A binder for this stalk domain-containing protein from Paenibacillus has a mixed chemical problem to solve. The site combines aromatic rings and aliphatic side chains, which are best shielded from water, with polar loops whose exposed backbone needs hydrogen-bond partners.

Target: MSCVTPVSKQLFVPAKAAFEAKGAKFSADTKVITVTKGSNKLEFPVYKSIATLNGKHSTLNGVIVFNGIDYFVPQQAIDLIQ

Starting nanobody: QVQLVESGGGLVQAGGSLRLSCAASGSSGIILDMGWYRQAPGKQREVVATSSYSGVKMYADSVKGRFTISRDNDKNTVDLQMNNLKPEDTADYYCRALYALSGGRYAAYWGQGTQVTVSS

The two are predicted to dock like this:
Amino acid sequence: MSCVTPVSKQLFVPAKAAFEAKGAKFSADTKVITVTKGSNKLEFPVYKSIATLNGKHSTLNGVIVFNGIDYFVPQQAIDLIQ
Amino acid sequence: QVQLVESGGGLVQAGGSLRLSCAASGSSGIILDMGWYRQAPGKQREVVATSSYSGVKMYADSVKGRFTISRDNDKNTVDLQMNNLKPEDTADYYCRALYALSGGRYAAYWGQGTQVTVSS
């Protein structure tokens, strides 16, 4: 009987700092993160793996979390806004 | 090398209780968030409950009042006490830990899961 060594790694970033570094405006509450840049609006429900860009849904490869200080999003999420 | 080991799953009748446990090892980094997620066949993985290092807790609406998360920062463990279980709680339950790594990087790691089956 072999031991199972289940390790799966997903990279995350602190959302506010990462989006602001791309020139976007960041706001968030307990339910949703909102990011705007120009005419683009990106929304992330907290504790979900869903994003909407101008109303169009996409799936993230990780679940968004709030740790009491920062919101953390999968690194993939940062690329959704130019 | 980070490892997360879940235990405590099994078969239980509706109305019963189970306690899940997860122990994280293999890194000296701070675990910013530990939590339990579940995935039923044919469904997406959903959050059940999470606890931050500072004690901020979150519960999915479907489990609020029935499940209790507890975390031990010294042992790097997170437990989920599941009471008044329902057939709808049947799923694979996964532990996740979000680490602060060196160099300003952050990574989430998953365990392999433990099955909970609630029979009517």

Every structure and outcome here is computed, and no binding has been measured. Numbering runs sequentially along each chain, without an antibody scheme. Each variant is built on and compared with the parent, the best design so far.

Problem: The binder gets D to N at position 33 in CDR1 and L to F at position 98 in CDR3. D33 rests on target V65, and L98 on target F12 and F72. Could this loosen the predicted grip?

Solution: No, the predicted grip tightens, and this variant becomes the parent. N33 adds contact with target N67 and a hydrogen bond to the F66 backbone, while F98 also reaches V65. A neutral amide and a larger ring plausibly suit this oily patch, though their contributions cannot be separated. Binder T50 also meets target Y47, and binder D61 forms a salt bridge with target K31.

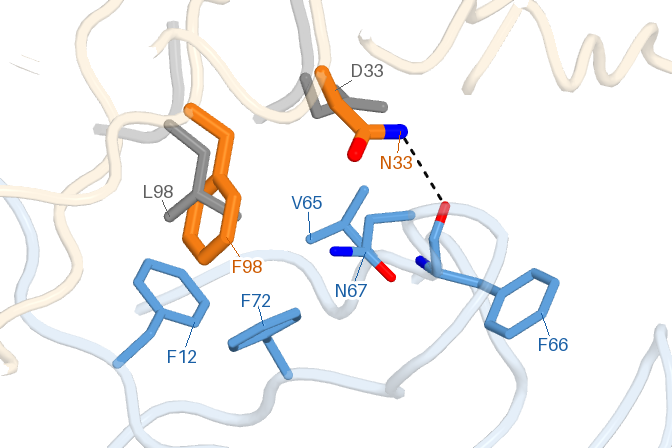
Binder replacements at 33 and 98 beside target F12, V65, F66, N67 and F72, with old side chains gray, new ones orange and target residues blue. Each close-up shows one of several predicted models, with close polar atoms joined by dashes; the text counts only contacts that most of the models share.

Problem: Take L to H at position 32, S to T at 52, R to E at 96 and L to N at 101. The originals respectively touch target F72, touch N67, hydrogen-bond to the V63 backbone and graze K9. Where does this variant land against the parent?

Solution: Below it in the predictions. H32 shifts to target N67, T52 stays there, and N101 grazes L11. E96 loses hold of V63, a plausible cost because glutamate cannot donate arginine's hydrogen bond.

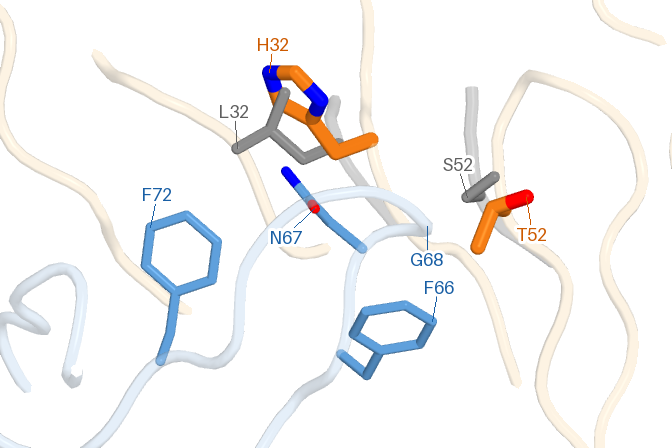
Binder positions 32 and 52 beside target F66, N67, G68 and F72.

Problem: Binder S52 in CDR2 touches target N67, and F98 sits against F12, V65 and F72. Do S to F at position 52 and F to M at 98 compromise modelled recognition?

Solution: Yes, severely, and no reliable complex is predicted. Crowding at 52 or the missing ring at 98 could be responsible.

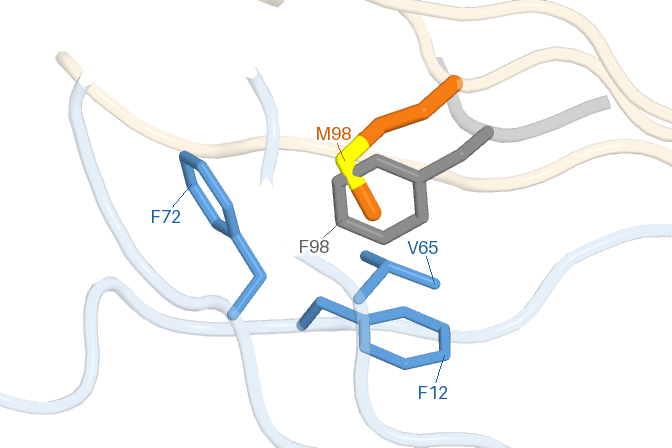
F to M at binder position 98, beside target F12, V65 and F72.

Problem: Consider S to G at position 52, which touches target N67, with L to Y at 101, which grazes K9. Is the pair expected to enhance or reduce affinity?

Solution: It is expected to reduce it sharply. G52 only skims N67, and Y101 finds no lasting partner. Glycine may leave the loop too flexible.

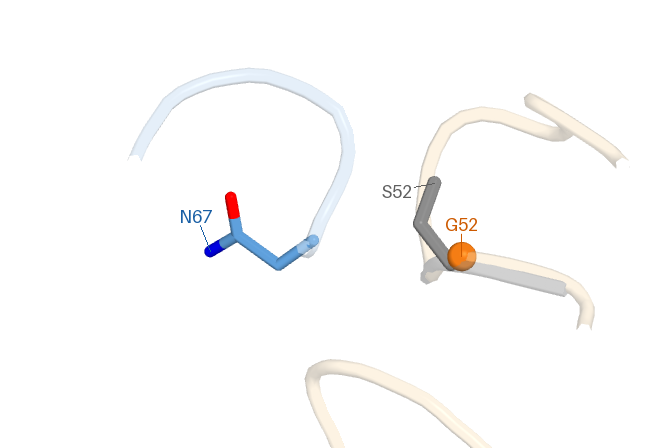
S to G at binder position 52, beside target N67.

Problem: Binder R105 lies near the similarly charged target K9, while A108 touches F12 and pairs with the Q10 backbone. Would R to T at position 105 and A to G at 108 leave predicted binding unaffected?

Solution: Yes, essentially, so the parent stays. T105 grazes target L11, and G108 keeps the backbone bond but leaves F12. Relieved repulsion may offset lost packing, or neither may matter much.

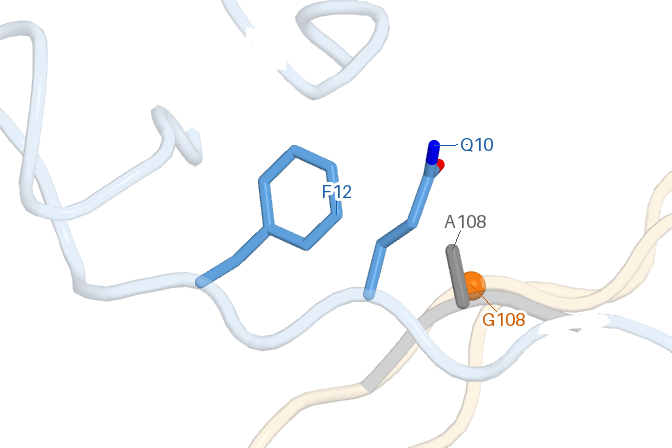
A to G at binder position 108, beside target Q10 and F12.

Problem: Could S to I at position 52, against target N67, and R to E at 105, near K9, weaken the modelled grip?

Solution: No, the modelled grip holds about steady. I52 still meets N67, so a hydroxyl seems dispensable here. E105 rests on target L11 without forming a salt bridge to K9.

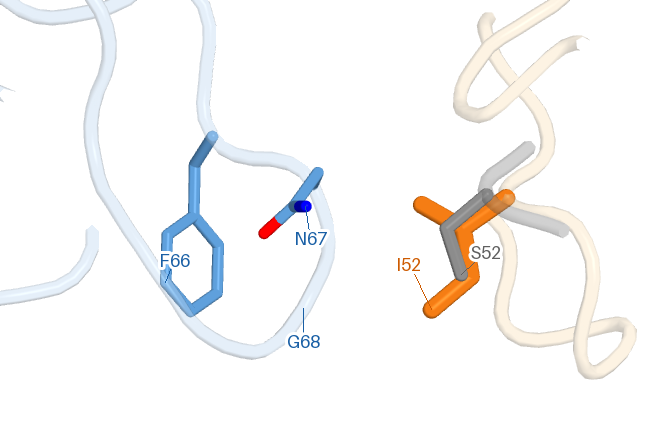
S to I at binder position 52, beside target F66, N67 and G68.

Problem: Binder R105 is near target K9, and A107 touches it. How does a variant with R to L at position 105 and A to D at 107 compare?

Solution: It is predicted to be on par. L105 grazes target L11, and D107 lies against it. Charge at these positions appears to matter little.

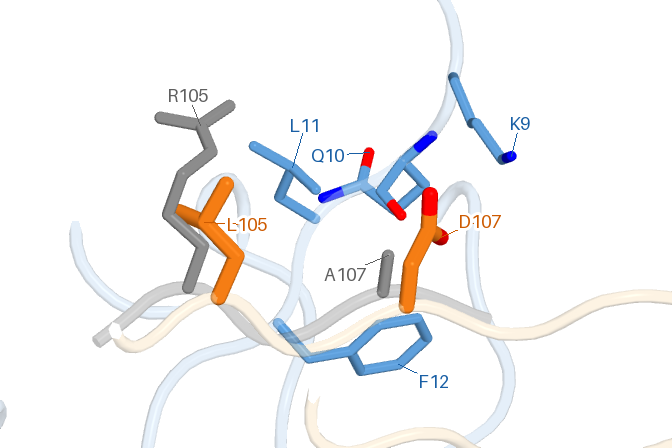
Binder positions 105 and 107 beside target K9, Q10, L11 and F12.

Problem: Binder Y106 covers target F12, P14 and F72 and pairs with the F12 backbone, while S52 touches N67. Do S to D at position 52 and Y to I at 106 impair predicted recognition?

Solution: Yes, heavily, leaving no dependable binding geometry. Isoleucine probably cannot match the ring's broad coverage, although the new charge at 52 may also hurt.

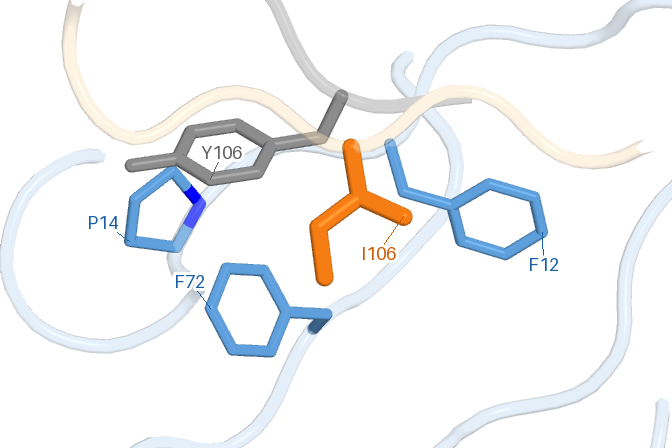
Y to I at binder position 106, beside target F12, P14 and F72.

Problem: Binder L32 touches target F72, and Y109 lies along V7 and K9. Should L to F at position 32 with Y to E at 109 raise or lower expected affinity?

Solution: Expected affinity falls steeply. F32 moves to target N67, and E109 merely brushes V7, S8 and K9. A nearby opposite charge seems a poor substitute for ring packing, though position 32 may share the blame.

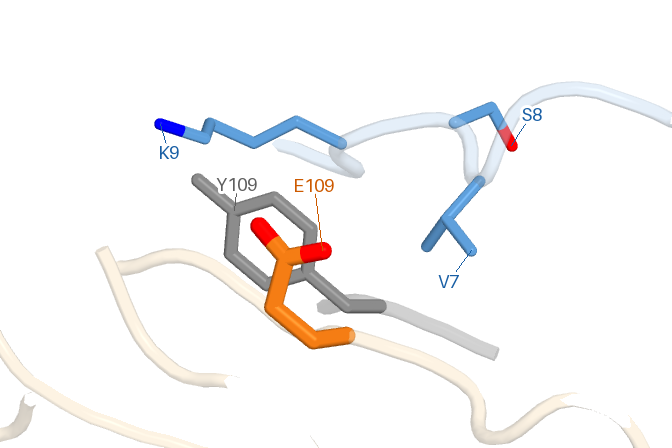
Y to E at binder position 109, beside target V7, S8 and K9.

Problem: Is predicted binding indifferent to T to H at position 50, against target Y47, plus Y to S at 109, against V7 and K9?

Solution: No, predicted binding drops. H50 keeps Y47, but S109, probably too short, loses its partners. Binder S52 also slips off target N67.

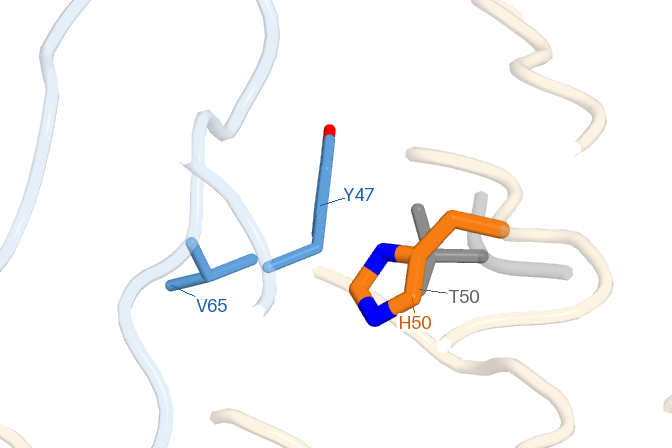
T to H at binder position 50, beside target Y47 and V65.

Problem: Binder L32 touches target F72, and A107 touches K9. Could L to S at position 32 and A to V at 107 cost some computed grip?

Solution: Yes, the computed grip loosens. V107 settles on target L11, while S32 only skims N67. Losing leucine's hydrophobic bulk is a likely cause.

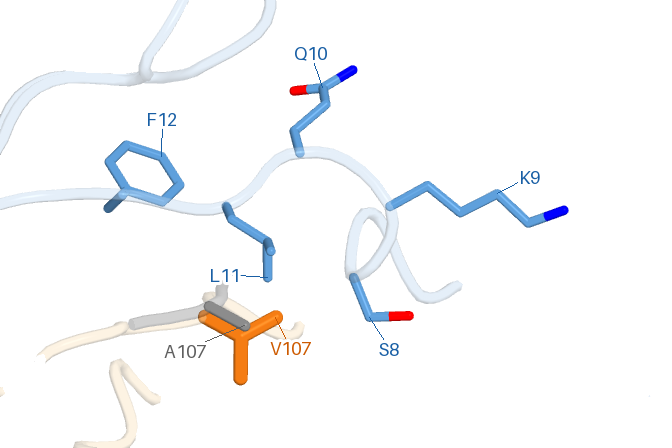
A to V at binder position 107, beside target S8 through F12.

Problem: Where do A to D at position 107, touching target K9, and Y to Q at 109, touching V7 and K9, place a variant?

Solution: Below the parent in the modelling. D107 hydrogen-bonds to the target's Q10 backbone, but Q109 makes no stable contact. Since D107 was tolerated earlier, suspicion falls on position 109.

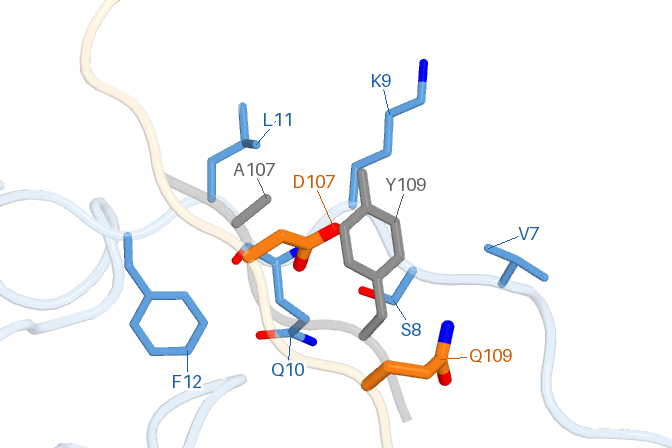
Binder positions 107 and 109 beside target V7 through F12.

Problem: CDR3 gets R to L at position 105, Y to N at 106, A to S at 108 and Y to K at 109. The originals line target V7, K9, Q10, F12, P14 and F72. Does predicted recognition suffer?

Solution: Yes, greatly, and no convincing complex emerges. Removing both tyrosines probably strips away too much packing surface.

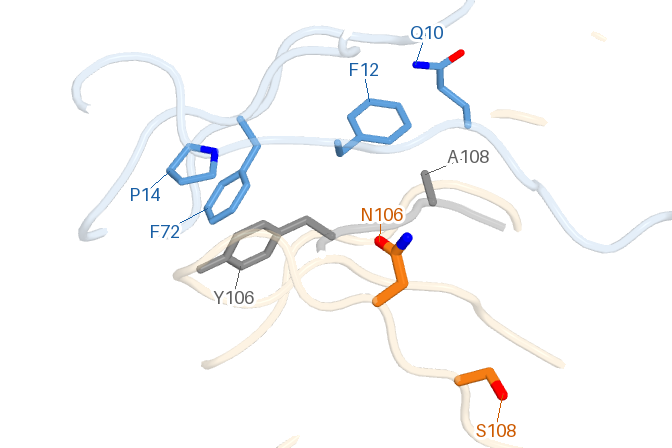
Binder positions 106 and 108 beside target Q10, F12, P14 and F72.

Problem: Take L to Y at position 32, R to D at 105, Y to M at 106 and A to N at 108. L32 touches target F72, R105 neighbours K9, Y106 covers F12, P14 and F72, and A108 meets Q10 and F12. Is the expected effect on affinity enhancing or reducing?

Solution: Strongly reducing, by prediction, with no trustworthy placement of the binder. Every variant lacking Y106 has ended this way, which suggests its ring matters, although none changes it alone.

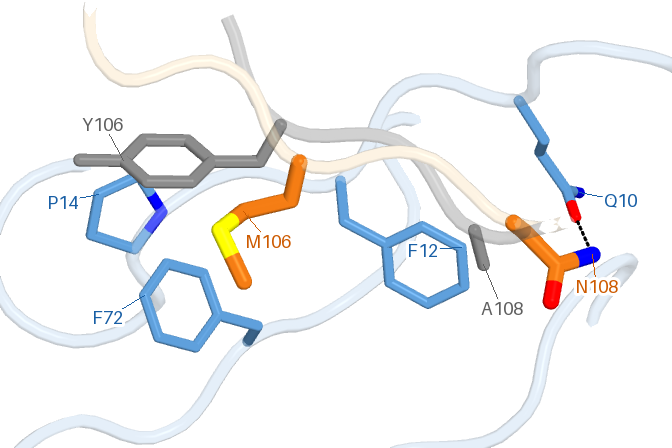
Y to M at binder position 106 and A to N at 108, beside target Q10, F12, P14 and F72.

Problem: Would L to I at position 32, against target F72, and Y to M at 109, against V7 and K9, leave modelled binding unchanged?

Solution: No, modelled binding declines. I32 shifts to target N67, and M109 keeps only K9. Both remain hydrophobic, so shape may count as much as oiliness.

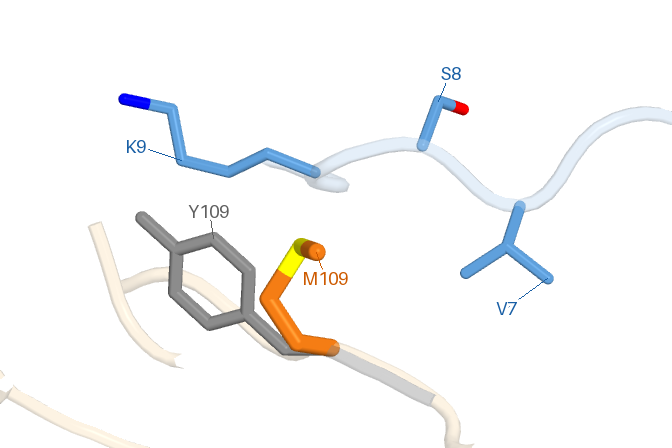
Y to M at binder position 109, beside target V7, S8 and K9.

Problem: Binder S54 has no lasting partner, while A108 touches target F12 and pairs with the Q10 backbone. Could S to Q at position 54 and A to Q at 108 slacken the predicted grip?

Solution: No, it is predicted to tighten, and this variant becomes the parent. Q108 keeps F12 and trades the Q10 bond for one to the V63 backbone, plausibly thanks to its long reach. Q54 grazes target N67, and binder R96 gains V65. The salt bridge between binder D61 and target K31 disappears, as in many earlier variants, so it looks dispensable.

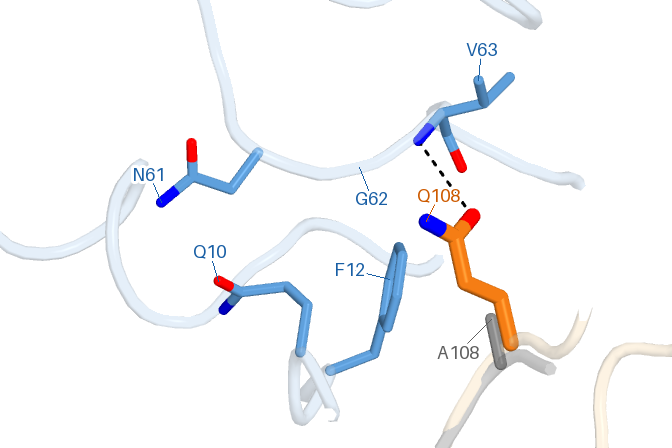
A to Q at binder position 108, beside target Q10, F12, N61, G62 and V63.

Problem: Consider S to T at position 52, Y to R at 53, V to I at 56 and Y to F at 109. S52 touches target N67, Y53 has no stable partner, V56 touches G68 and Y109 touches K9. Where does this variant land?

Solution: Above the parent in the predictions, so all these replacements are kept. T52 stays on N67, R53 remains unengaged, I56 only skims G68, and F109 moves its ring onto S8. These contacts do not clearly explain the gain.

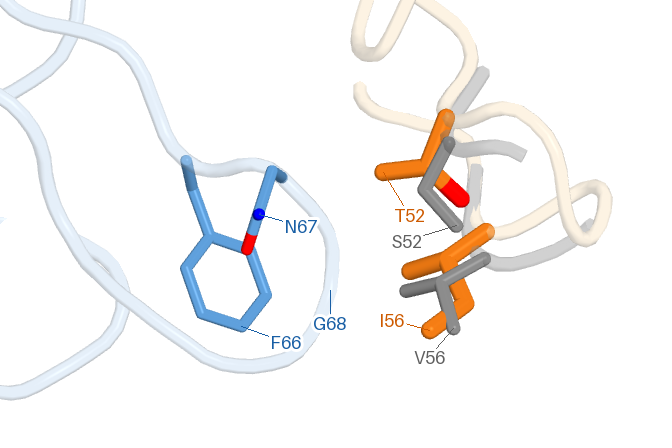
Binder positions 52 and 56 beside target F66, N67 and G68.

That variant is the best overall, predicted to be far better than the start, with a confidently modelled interface. It carries N33, T52, R53, Q54, I56, F98, Q108 and F109.

Final nanobody: QVQLVESGGGLVQAGGSLRLSCAASGSSGIILNMGWYRQAPGKQREVVATSTRQGIKMYADSVKGRFTISRDNDKNTVDLQMNNLKPEDTADYYCRAFYALSGGRYAQFWGQGTQVTVSS

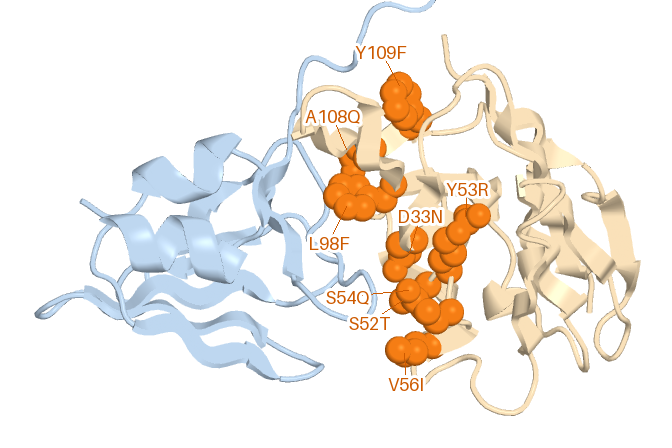
The final complex, with the target pale blue, the binder pale orange and side chains that differ from the start as orange spheres.

The predictions favor aromatic rings at binder positions 98 and 106, covering target F12, P14, V65 and F72, and another at 109 beside S8. They favor hydrogen-bond donors aimed at the target's loop backbone: N33 to F66, and R96 and Q108 to V63. Binder V47, T50 and M58 surround target Y47, while Y37 and W110 cover V63. Near target N67, leucine is preferred at 32 and a modest, uncharged side chain at 52. Positions 105 and 107 appear forgiving.

Because replacements always came in groups, the warnings are inferences too. The predictions discourage giving up those rings, putting an acid at 96, replacing L32, or placing glycine, aspartate or phenylalanine at 52.